# Side-chain choices in a minibinder against ComFC

A phenylalanine on one helix of the competence protein ComFC, from Alkalibacterium putridalgicola, offers a binder an aromatic ring to pack against. Around it lies a mostly helical site that mixes hydrophobic and acidic side chains. All structures and outcomes described here are computed predictions, plausible but untested by experiment.

The target sequence, possibly one domain of the protein: MYPDYPFKHESLFYYNSFAKEYMEKYKIMGDCELSLLFACELQAYFKSKLKRSVIVPIPTSEKSRTARGFNQVELLLESAGLPYIKALSHIGKGEKQARKNRGERMEMTQPFSLNSKEIPELEGYSVILVDDLYTTGRTVFHAADALRSCSPGSIQTFSLFR

The starting 85-residue minibinder: MIRYTQPVITDIRYDRDGDRPTVTLTARLPSGDASPAERDRLARQLSIKLRIIARLFDLPLSDDEIREETRRFFDGELRLVRIPR

Predicted complex (target, then binder):
């Protein structure tokens, strides 16, 4: 249950049988050219928003990155020529263990942390979290929670499919 | 101005039922009153998308077929229907 964030999720397309084929080829089989298919649709969506908003992509897991070699969300943004800030990273197993050793309480389901090498200046900014697919909202909720300490002015979420 | 440079897909569907699978693409023009030069630019952008979609589904689309689908779009149809071979 995620009642504490006032967010609005938008997407370009329904997750239909086309989207399933697209996602299999793009995300699973690593067909990078597919990132170009919706470049202008992404540009059109973000055109009026970039004056006041910062794009933050959902990071890919270490397992997916190893298998694929790239972040599928970052590539969508890059192919659309859209600027973004890599504000988030996945929490690795070593970091989870180090936090337990320090006696820190954390939710065991939170997969994201602030990117320690690029801690961003997000205070007061409108942030748009971007993912490729929205299902239950769990991923975007956890990403928004991880950004809370940066005191963003607002958080909206977006995905290619829903 | 920017609204005349590219078509925007608003819906896309893949239907495998029946004898021939189809991909239906609905798009809007940023404006209804495009000059001939603007129409050519929009047609080129749509052609790029059709080639990528054709490759995604292994649809053997010729250049002539792509031009015909693009022409249908600008003749008042707001979606493209492609019946693969």
């Amino acid at each position: 249950m995620y009642p504490d964030y006032p967010f609005k999720h938008e997407s370009l397309f329904y997750y239909n049988s086309f989207a399933k084929e697209y996602m299999e080829k793009y995300k699973i089989m690593g067909d990078c050219e597919l990132s170009l298919l919706f470049a202008c649709e992404l540009q059109a969506y973000f055109k009026s928003k970039l004056k006041r908003s910062v794009i933050v992509p959902i990071p890919t897991s270490e397992k997916s990155r190893t298998a694929r070699g790239f972040n599928q969300v970052e590539l969508l943004l890059e192919s659309a020529g859209l600027p973004y800030i890599k504000a988030l990273s996945h929490i690795g197993k070593g970091e989870k263990q180090a936090r337990k050793n320090r006696g820190e309480r954390m939710e065991m389901t939170q997969p994201f942390s602030l990117n320690s090498k690029e801690i961003p200046e997000l205070e007061g900014y409108s942030v748009i979290l971007v993912d490729d697919l929205y299902t239950t909202g769990r991923t975007v909720f956890h990403a928004a929670d991880a950004l809370r300490s940066c005191s963003p002015g607002s958080i909206q979420t977006f995905s290619l499919f829903r | 101005m920017i609204r005349y440079t590219q078509p925007v897909i608003t819906d896309i569907r893949y239907d495998r039922d029946g004898d021939r699978p189809t991909v239906t693409l609905t798009a809007r023009l940023p404006s209804g009153d495009a000059s001939p030069a603007e129409r050519d630019r929009l047609a080129r952008q749509l052609s790029i998308k059709l080639r990528i979609i054709a490759r995604l589904f292994d649809l053997p689309l010729s250049d002539d077929e792509i031009r015909e689908e693009t022409r249908r779009f600008f003749d008042g149809e707001l979606r493209l229907v492609r019946i693969p071979r």

The binder meets the site mainly with its first strand and first helix. Each trial makes one or more substitutions in the incumbent, the best design so far, which is replaced only when a variant improves on it.

## Trial 1

Carrying p.Ile9Gln, p.Leu56His and p.Phe57Leu, the binder is predicted to underperform the incumbent by a wide margin. Originally, strand residue Ile9 packs against target Phe13, Phe38 and Glu41, while helix residues Leu56 and Phe57 cover target Phe18. Polar replacements at 9 and 56 may suit these hydrophobic surroundings poorly, but the variant has no reliable pose in which to check.

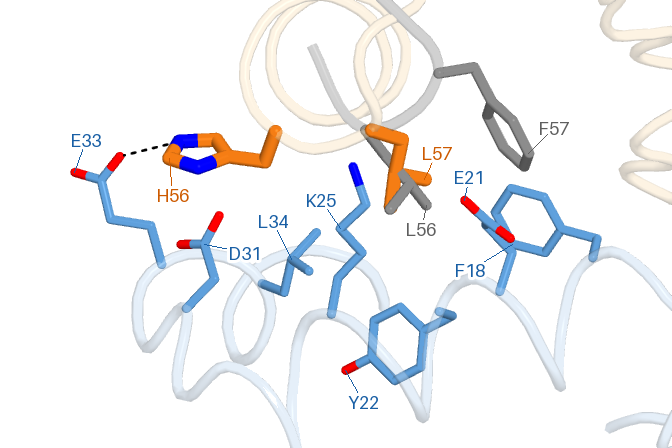
The p.Leu56His and p.Phe57Leu substitutions near target Phe18, Glu21, Tyr22 and Lys25, with old side chains gray, new ones orange and target residues blue. Dashes in these pictures mark polar contacts in a single prediction; the discussion ignores those that don't recur across predictions.

## Trial 2

In the variant with p.Val8Leu, p.Ile9Glu and p.Phe57Tyr, the modelled interaction is greatly weakened. Again the binder cannot be placed with confidence. A glutamate at 9 would bring negative charge beside target Glu41 and two aromatic rings, making it a likely culprit. Effects of the larger residue at 8 or the added hydroxyl at 57 cannot be separated here.

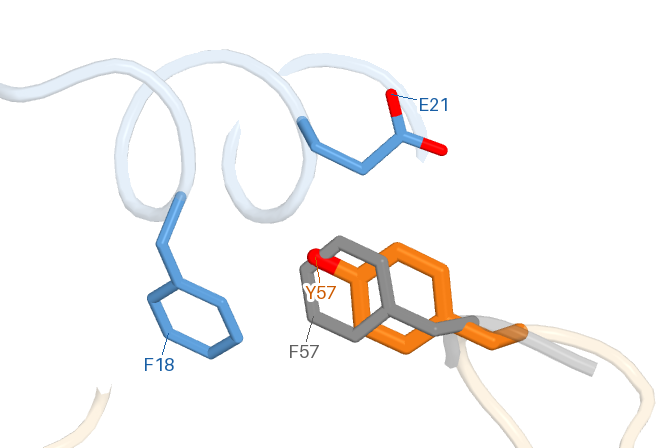
The p.Phe57Tyr substitution beside target Phe18 and Glu21.

## Trial 3

Once p.Thr10Ser, p.Ile12Leu and p.Ile52Ala are in the sequence, predicted affinity is lower. Strand position 10 only brushes target Phe13 either way. Leu12 keeps the backbone hydrogen bond to target Asn16 and the packing on Phe18, and also reaches Phe38. On the helix, Ile52 rests on target Leu36 and Leu37, whereas alanine just grazes Leu34 and Leu37. That lost hydrophobic packing is a plausible cost, though it is not tested alone.

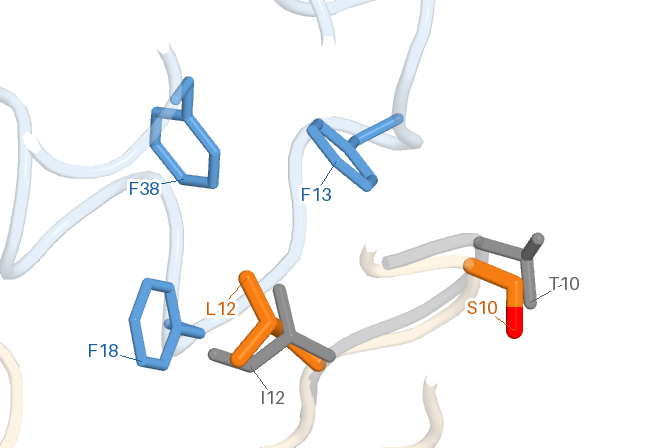
The p.Ile12Leu and p.Thr10Ser substitutions with target Phe13, Phe18 and Phe38.

## Trial 4

Modelling suggests that, with p.Ile9Thr, p.Ile12Val and p.Arg13Lys, the binder loses much of its affinity. No dependable pose emerges. Binder Arg13 has only marginal contact to lose, but both isoleucines pack on target phenylalanines. Shortening them together may leave the strand too little hydrophobic surface. The starting design remains the incumbent.

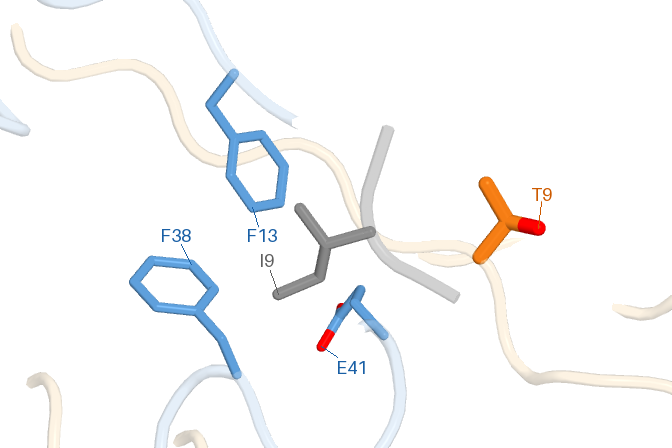
The p.Ile9Thr substitution with target Phe13, Phe38 and Glu41.

## Trial 5

The binder carrying p.Pro7Val is predicted to outperform the incumbent. Both residues make only glancing contact with target Cys40 and Glu41, so contacts do not explain the gain. Position 7 lies in the loop just before the first strand, where valine, which favors extended backbones, may suit the local shape better than proline. The substitution is carried forward.

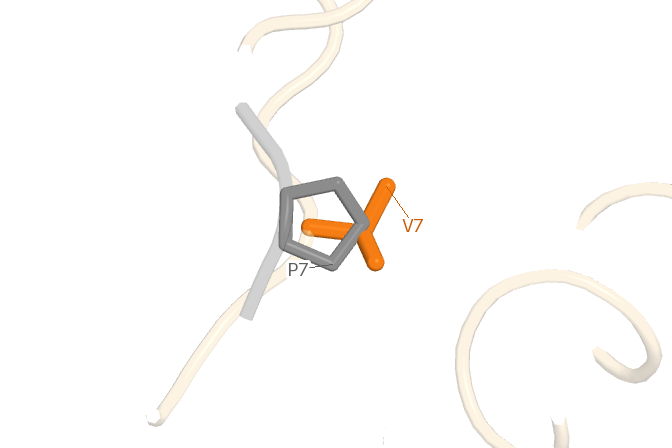
The p.Pro7Val substitution, with no target residue close enough to draw.

## Trial 6

In the p.Ile2Ala variant, the modelled interaction is essentially preserved. Although loop residue Ile2 lies against target Lys47 in the starting design, it has no lasting contact in the incumbent, and neither does alanine. Binder Ile9 loses its packing on target Phe38 without evident cost. The incumbent is kept.

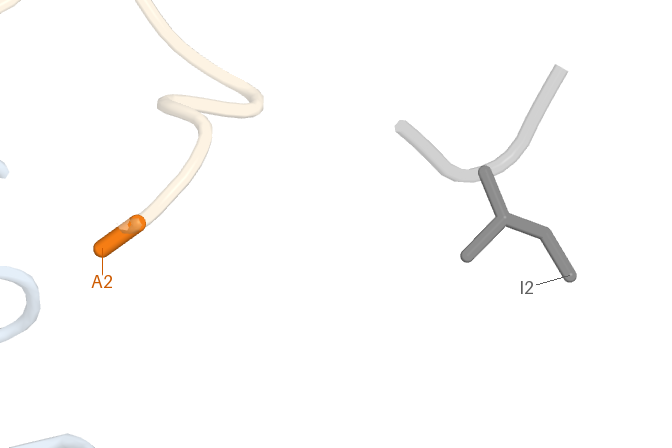
The p.Ile2Ala substitution, with the old binder laid onto the new pose and no target residue near enough to draw.

## Trial 7

With p.Gln6Gly, p.Glu68Ala and p.Val81Ile in place, expected affinity is higher. Glycine gives up the loop glutamine's hydrogen bond to target Gln43 and most of its contact with Cys40. Positions 68 and 81, in the second helix and third strand, stay clear of the target.

Elsewhere, binder Tyr4 settles on target Ala44 and binder Ile52 on target Glu33, while Ile9 leaves target Phe38. A more flexible loop might permit this adjustment, but no single substitution can be credited. All three are carried forward.

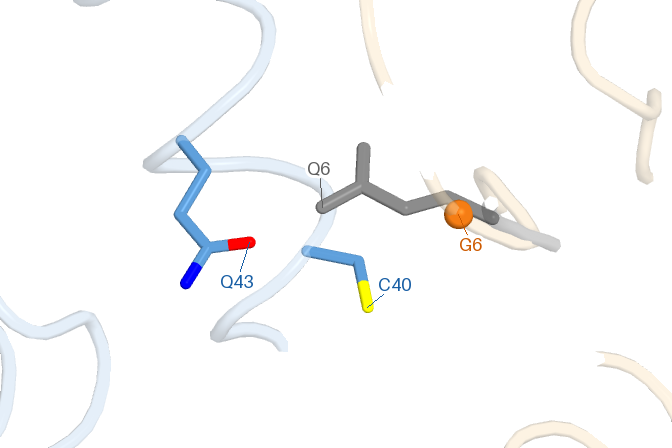
The p.Gln6Gly substitution beside target Cys40 and Gln43.

## Trial 8

Upon p.Ile9Thr alone, the model indicates a large loss of affinity. Isoleucine packs on target Phe13 and Glu41 and hydrogen-bonds to Glu41 through its backbone. Threonine retains only a faint contact with Glu41, and new packing of binder Ile2 and Tyr4 on target Tyr45 does not compensate.

Threonine is branched like isoleucine, but smaller and polar. Hydrophobic bulk therefore seems necessary to seat this part of the strand, which also fits the earlier variants with glutamine, glutamate or threonine here.

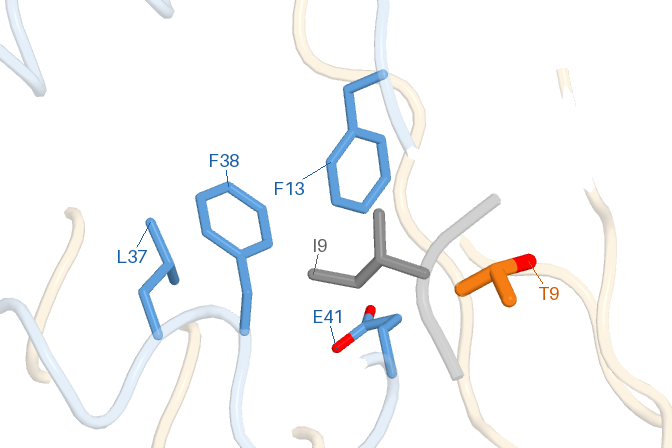
The p.Ile9Thr substitution among target Phe13, Leu37, Phe38 and Glu41.

## Trial 9

Carrying p.Val8Leu, the binder is predicted to roughly match the incumbent. At the start of the strand, valine packs on target Glu41, and leucine extends that contact to Cys40 and Ala44. The extra reach brings no clear benefit, so valine stays. This tolerance suggests that the other substitutions caused the loss in trial 2.

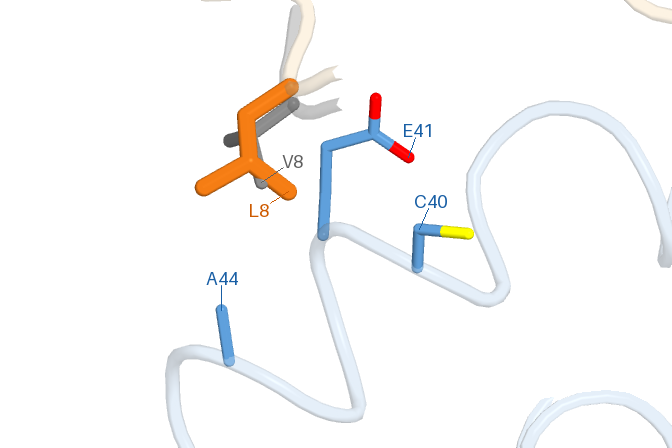
The p.Val8Leu substitution beside target Cys40, Glu41 and Ala44.

## Trial 10

In the p.Phe57Ala variant, the computed interaction is about as strong as before. Removing the ring ends this helix position's packing on target Phe18 and Glu21. Its neighbors adjust: binder Leu56 trades target Lys25 for Glu21, binder Tyr14 hydrogen-bonds to target Glu21 instead of Ser17, and Ile12 reaches target Phe38. These shifts may offset the loss. Phe57 is retained, although it appears dispensable.

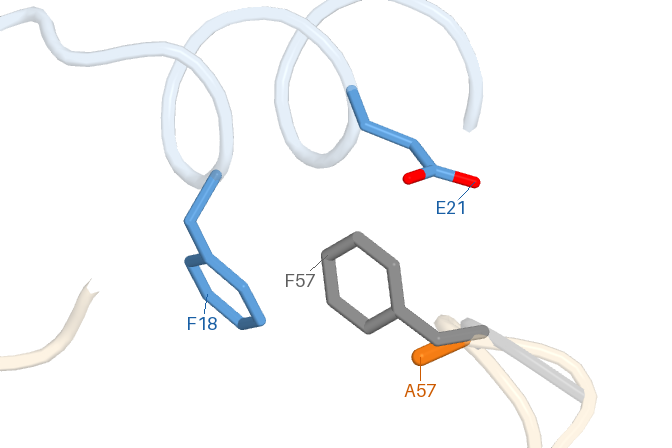
The p.Phe57Ala substitution beside target Phe18 and Glu21.

## Trial 11

Once p.Thr5Leu, p.Val8Glu and p.Ile12Leu are introduced, predicted affinity is much lower. Loop position 5 has no stable contact in either form. Glu8 loses valine's packing on target Glu41 and brings a like charge into its neighborhood, a likely but unproven penalty. Leu12 keeps its hold on target Asn16 and Phe18 while exchanging Phe13 for Phe38, which may also contribute.

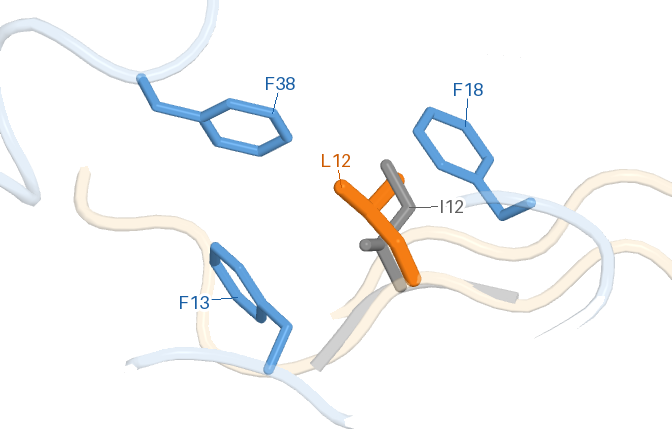
The p.Ile12Leu substitution with target Phe13, Phe18 and Phe38.

## Trial 12

Modelling suggests that p.Arg13Ile, p.Lys49Glu and p.Arg55Val together cost the binder much of its affinity. Strand position 13 is peripheral before and after. On the helix, Lys49 forms a salt bridge with target Glu41 and a hydrogen bond to the backbone of Leu37; glutamate loses both and sets negative charge close to Glu41. Valine at 55 abolishes the salt bridges to target Asp31 and Glu33. Lost charge complementarity is the natural explanation, although each position's share is unknown.

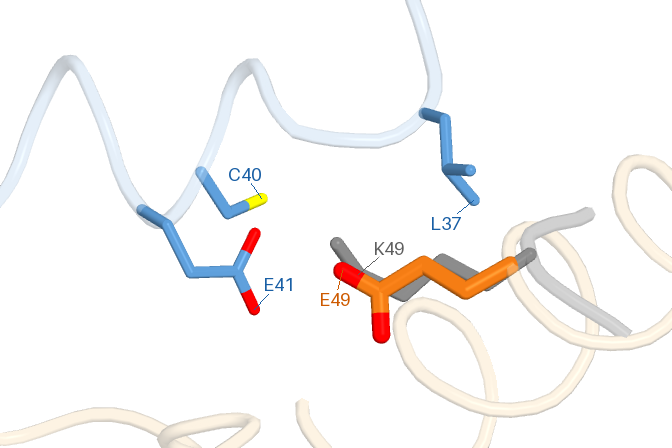
The p.Lys49Glu substitution beside target Leu37, Cys40 and Glu41.

## Trial 13

The binder carrying p.Arg3Ser is expected to bind about as well as the incumbent. Neither loop residue engages the target consistently, so this positive charge has no partner to lose. Binder Tyr4 comes off target Ala44 with little consequence, suggesting that its contact is minor. The substitution is not adopted.

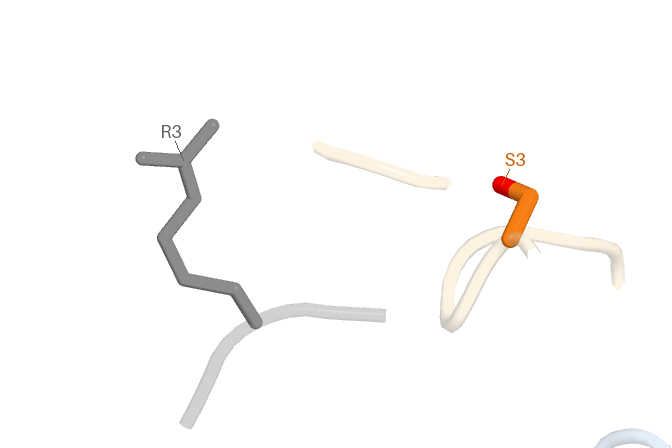
The p.Arg3Ser substitution, with the old binder superposed on the new pose and no target residue within drawing range.

## Trial 14

In the variant combining p.Arg3Gln, p.Gln45Phe and p.Ile52Trp, the predicted interaction is severely weakened. Gln3 merely skims target Cys40 and Gln43. On the helix, Phe45 packs on target Cys40 as glutamine does, and Trp52 keeps target Leu37 while trading Glu33 for Leu36. These modest changes do not explain so large a loss, though the bulky rings may fit poorly between the helices.

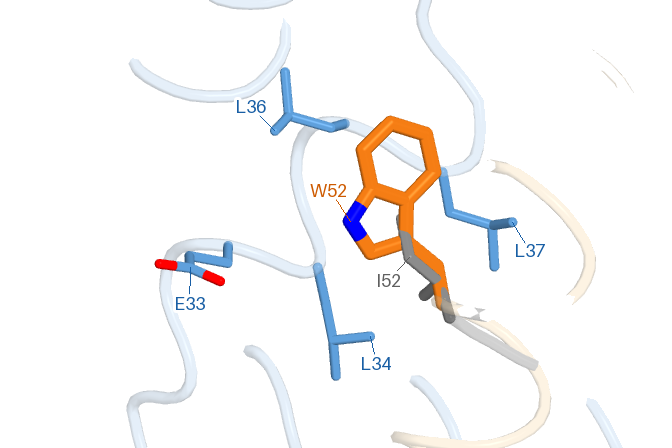
The p.Ile52Trp substitution with target Glu33, Leu34, Leu36 and Leu37.

## Trial 15

With p.Ile2Glu in the sequence, predicted affinity is practically unchanged. The glutamate comes just within reach of target Lys47 but forms no salt bridge, and binder Tyr4 again leaves target Ala44. Opposite charges probably gain little from so loose an encounter at the end of a chain. The incumbent stands.

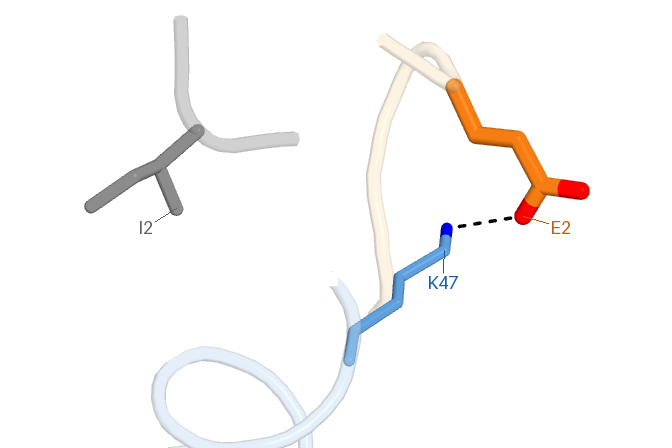
The p.Ile2Glu substitution near target Lys47, with the old binder laid onto the new pose.

## Trial 16

Upon p.Val8Arg, p.Gln45Trp and p.Ile52Phe, the modelled binder loses a great deal of affinity. Despite its complementary charge, Arg8 only grazes target Glu41, and Trp45 loosens the contact with target Cys40. Phe52 packs on target Leu36 and Leu37, but binder Lys49 and Ile53 both lose their packing on Leu37. As in trial 14, aromatic bulk at 45 and 52 may disturb the seating of the helix, though neither position is isolated.

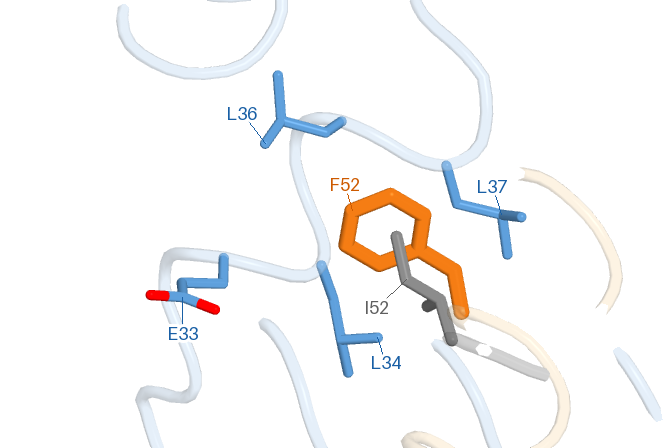
The p.Ile52Phe substitution with target Glu33, Leu34, Leu36 and Leu37.

## Trial 17

Carrying p.Val7Ile, p.Ile12Leu and p.Leu56Met, the binder is predicted to underperform the incumbent. Position 7 remains marginal. Met56 keeps leucine's packing on target Phe18, Tyr22, Lys25 and Leu34, adding contact with Glu21 and a backbone hydrogen bond to Lys25. However, Leu12 again trades target Phe13 for Phe38, and binder Tyr14 loses its backbone hydrogen bond to target Ser17. Every variant with Leu12 fares worse, hinting that the strand prefers isoleucine, but other substitutions always accompany it.

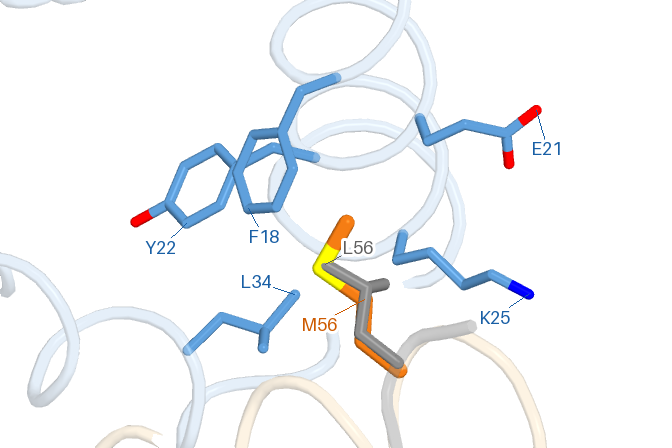
The p.Leu56Met substitution among target Phe18, Glu21, Tyr22, Lys25 and Leu34.

## Trial 18

In the p.Leu56Thr variant, the predicted interaction is largely preserved. Threonine gives up target Phe18 and Tyr22, keeps Lys25 and Leu34, and gains a backbone hydrogen bond to Lys25, which may offset the lost packing. Binder Ile52 also slips off target Leu37. The small polar residue that is so costly at position 9 is thus tolerated here, but without a gain it is not adopted.

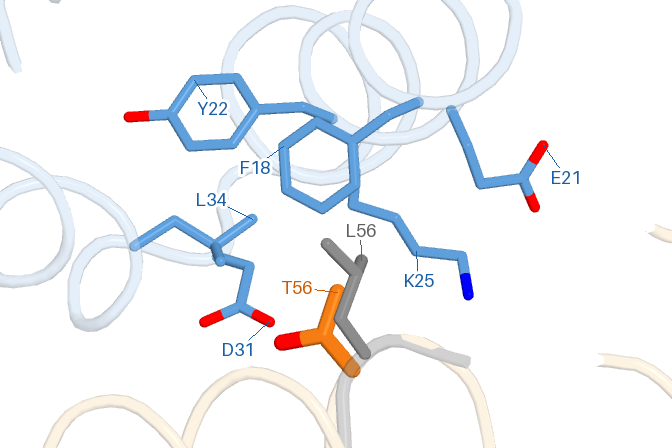
The p.Leu56Thr substitution with target Phe18, Tyr22, Lys25 and Leu34.

## What the target asks of a binder

The best design comes from trial 7 and carries p.Gln6Gly, p.Pro7Val, p.Glu68Ala and p.Val81Ile. It is predicted to bind far better than the starting design, with a confidently modelled interface.

Its sequence: MIRYTGVVITDIRYDRDGDRPTVTLTARLPSGDASPAERDRLARQLSIKLRIIARLFDLPLSDDEIRAETRRFFDGELRLIRIPR

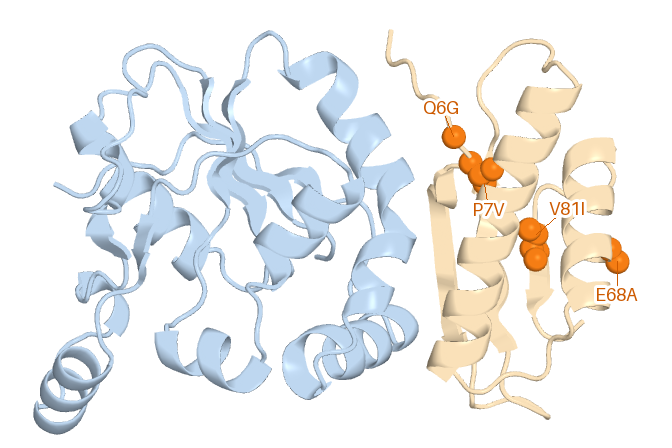
The final complex, with the target pale blue, the binder pale orange and side chains that differ from the start as orange spheres.

On the binder's strand, the predictions most clearly favor isoleucine at 9, packed on target Phe13 and bonded through its backbone to Glu41. They also favor valine or leucine at 8 and, less certainly, isoleucine at 12. Ile12 and Tyr14 pack on target Phe18 and make backbone hydrogen bonds to Asn16 and Ser17. In the preceding loop, valine is preferred to proline at 7.

On the helix, the predictions favor positive charge at 49 and 55, facing target Glu41 and the Asp31/Glu33 pair, and a medium-sized aliphatic residue at 52, which joins Ile53 on target Leu37. Positions 56 and 57 each accept a smaller residue, and 2 and 3 appear to matter little.

The models argue against polar residues at 9 and, on the evidence of combined substitutions, against charge at 8, negative charge at 49, alanine at 52 and aromatic rings at both 45 and 52.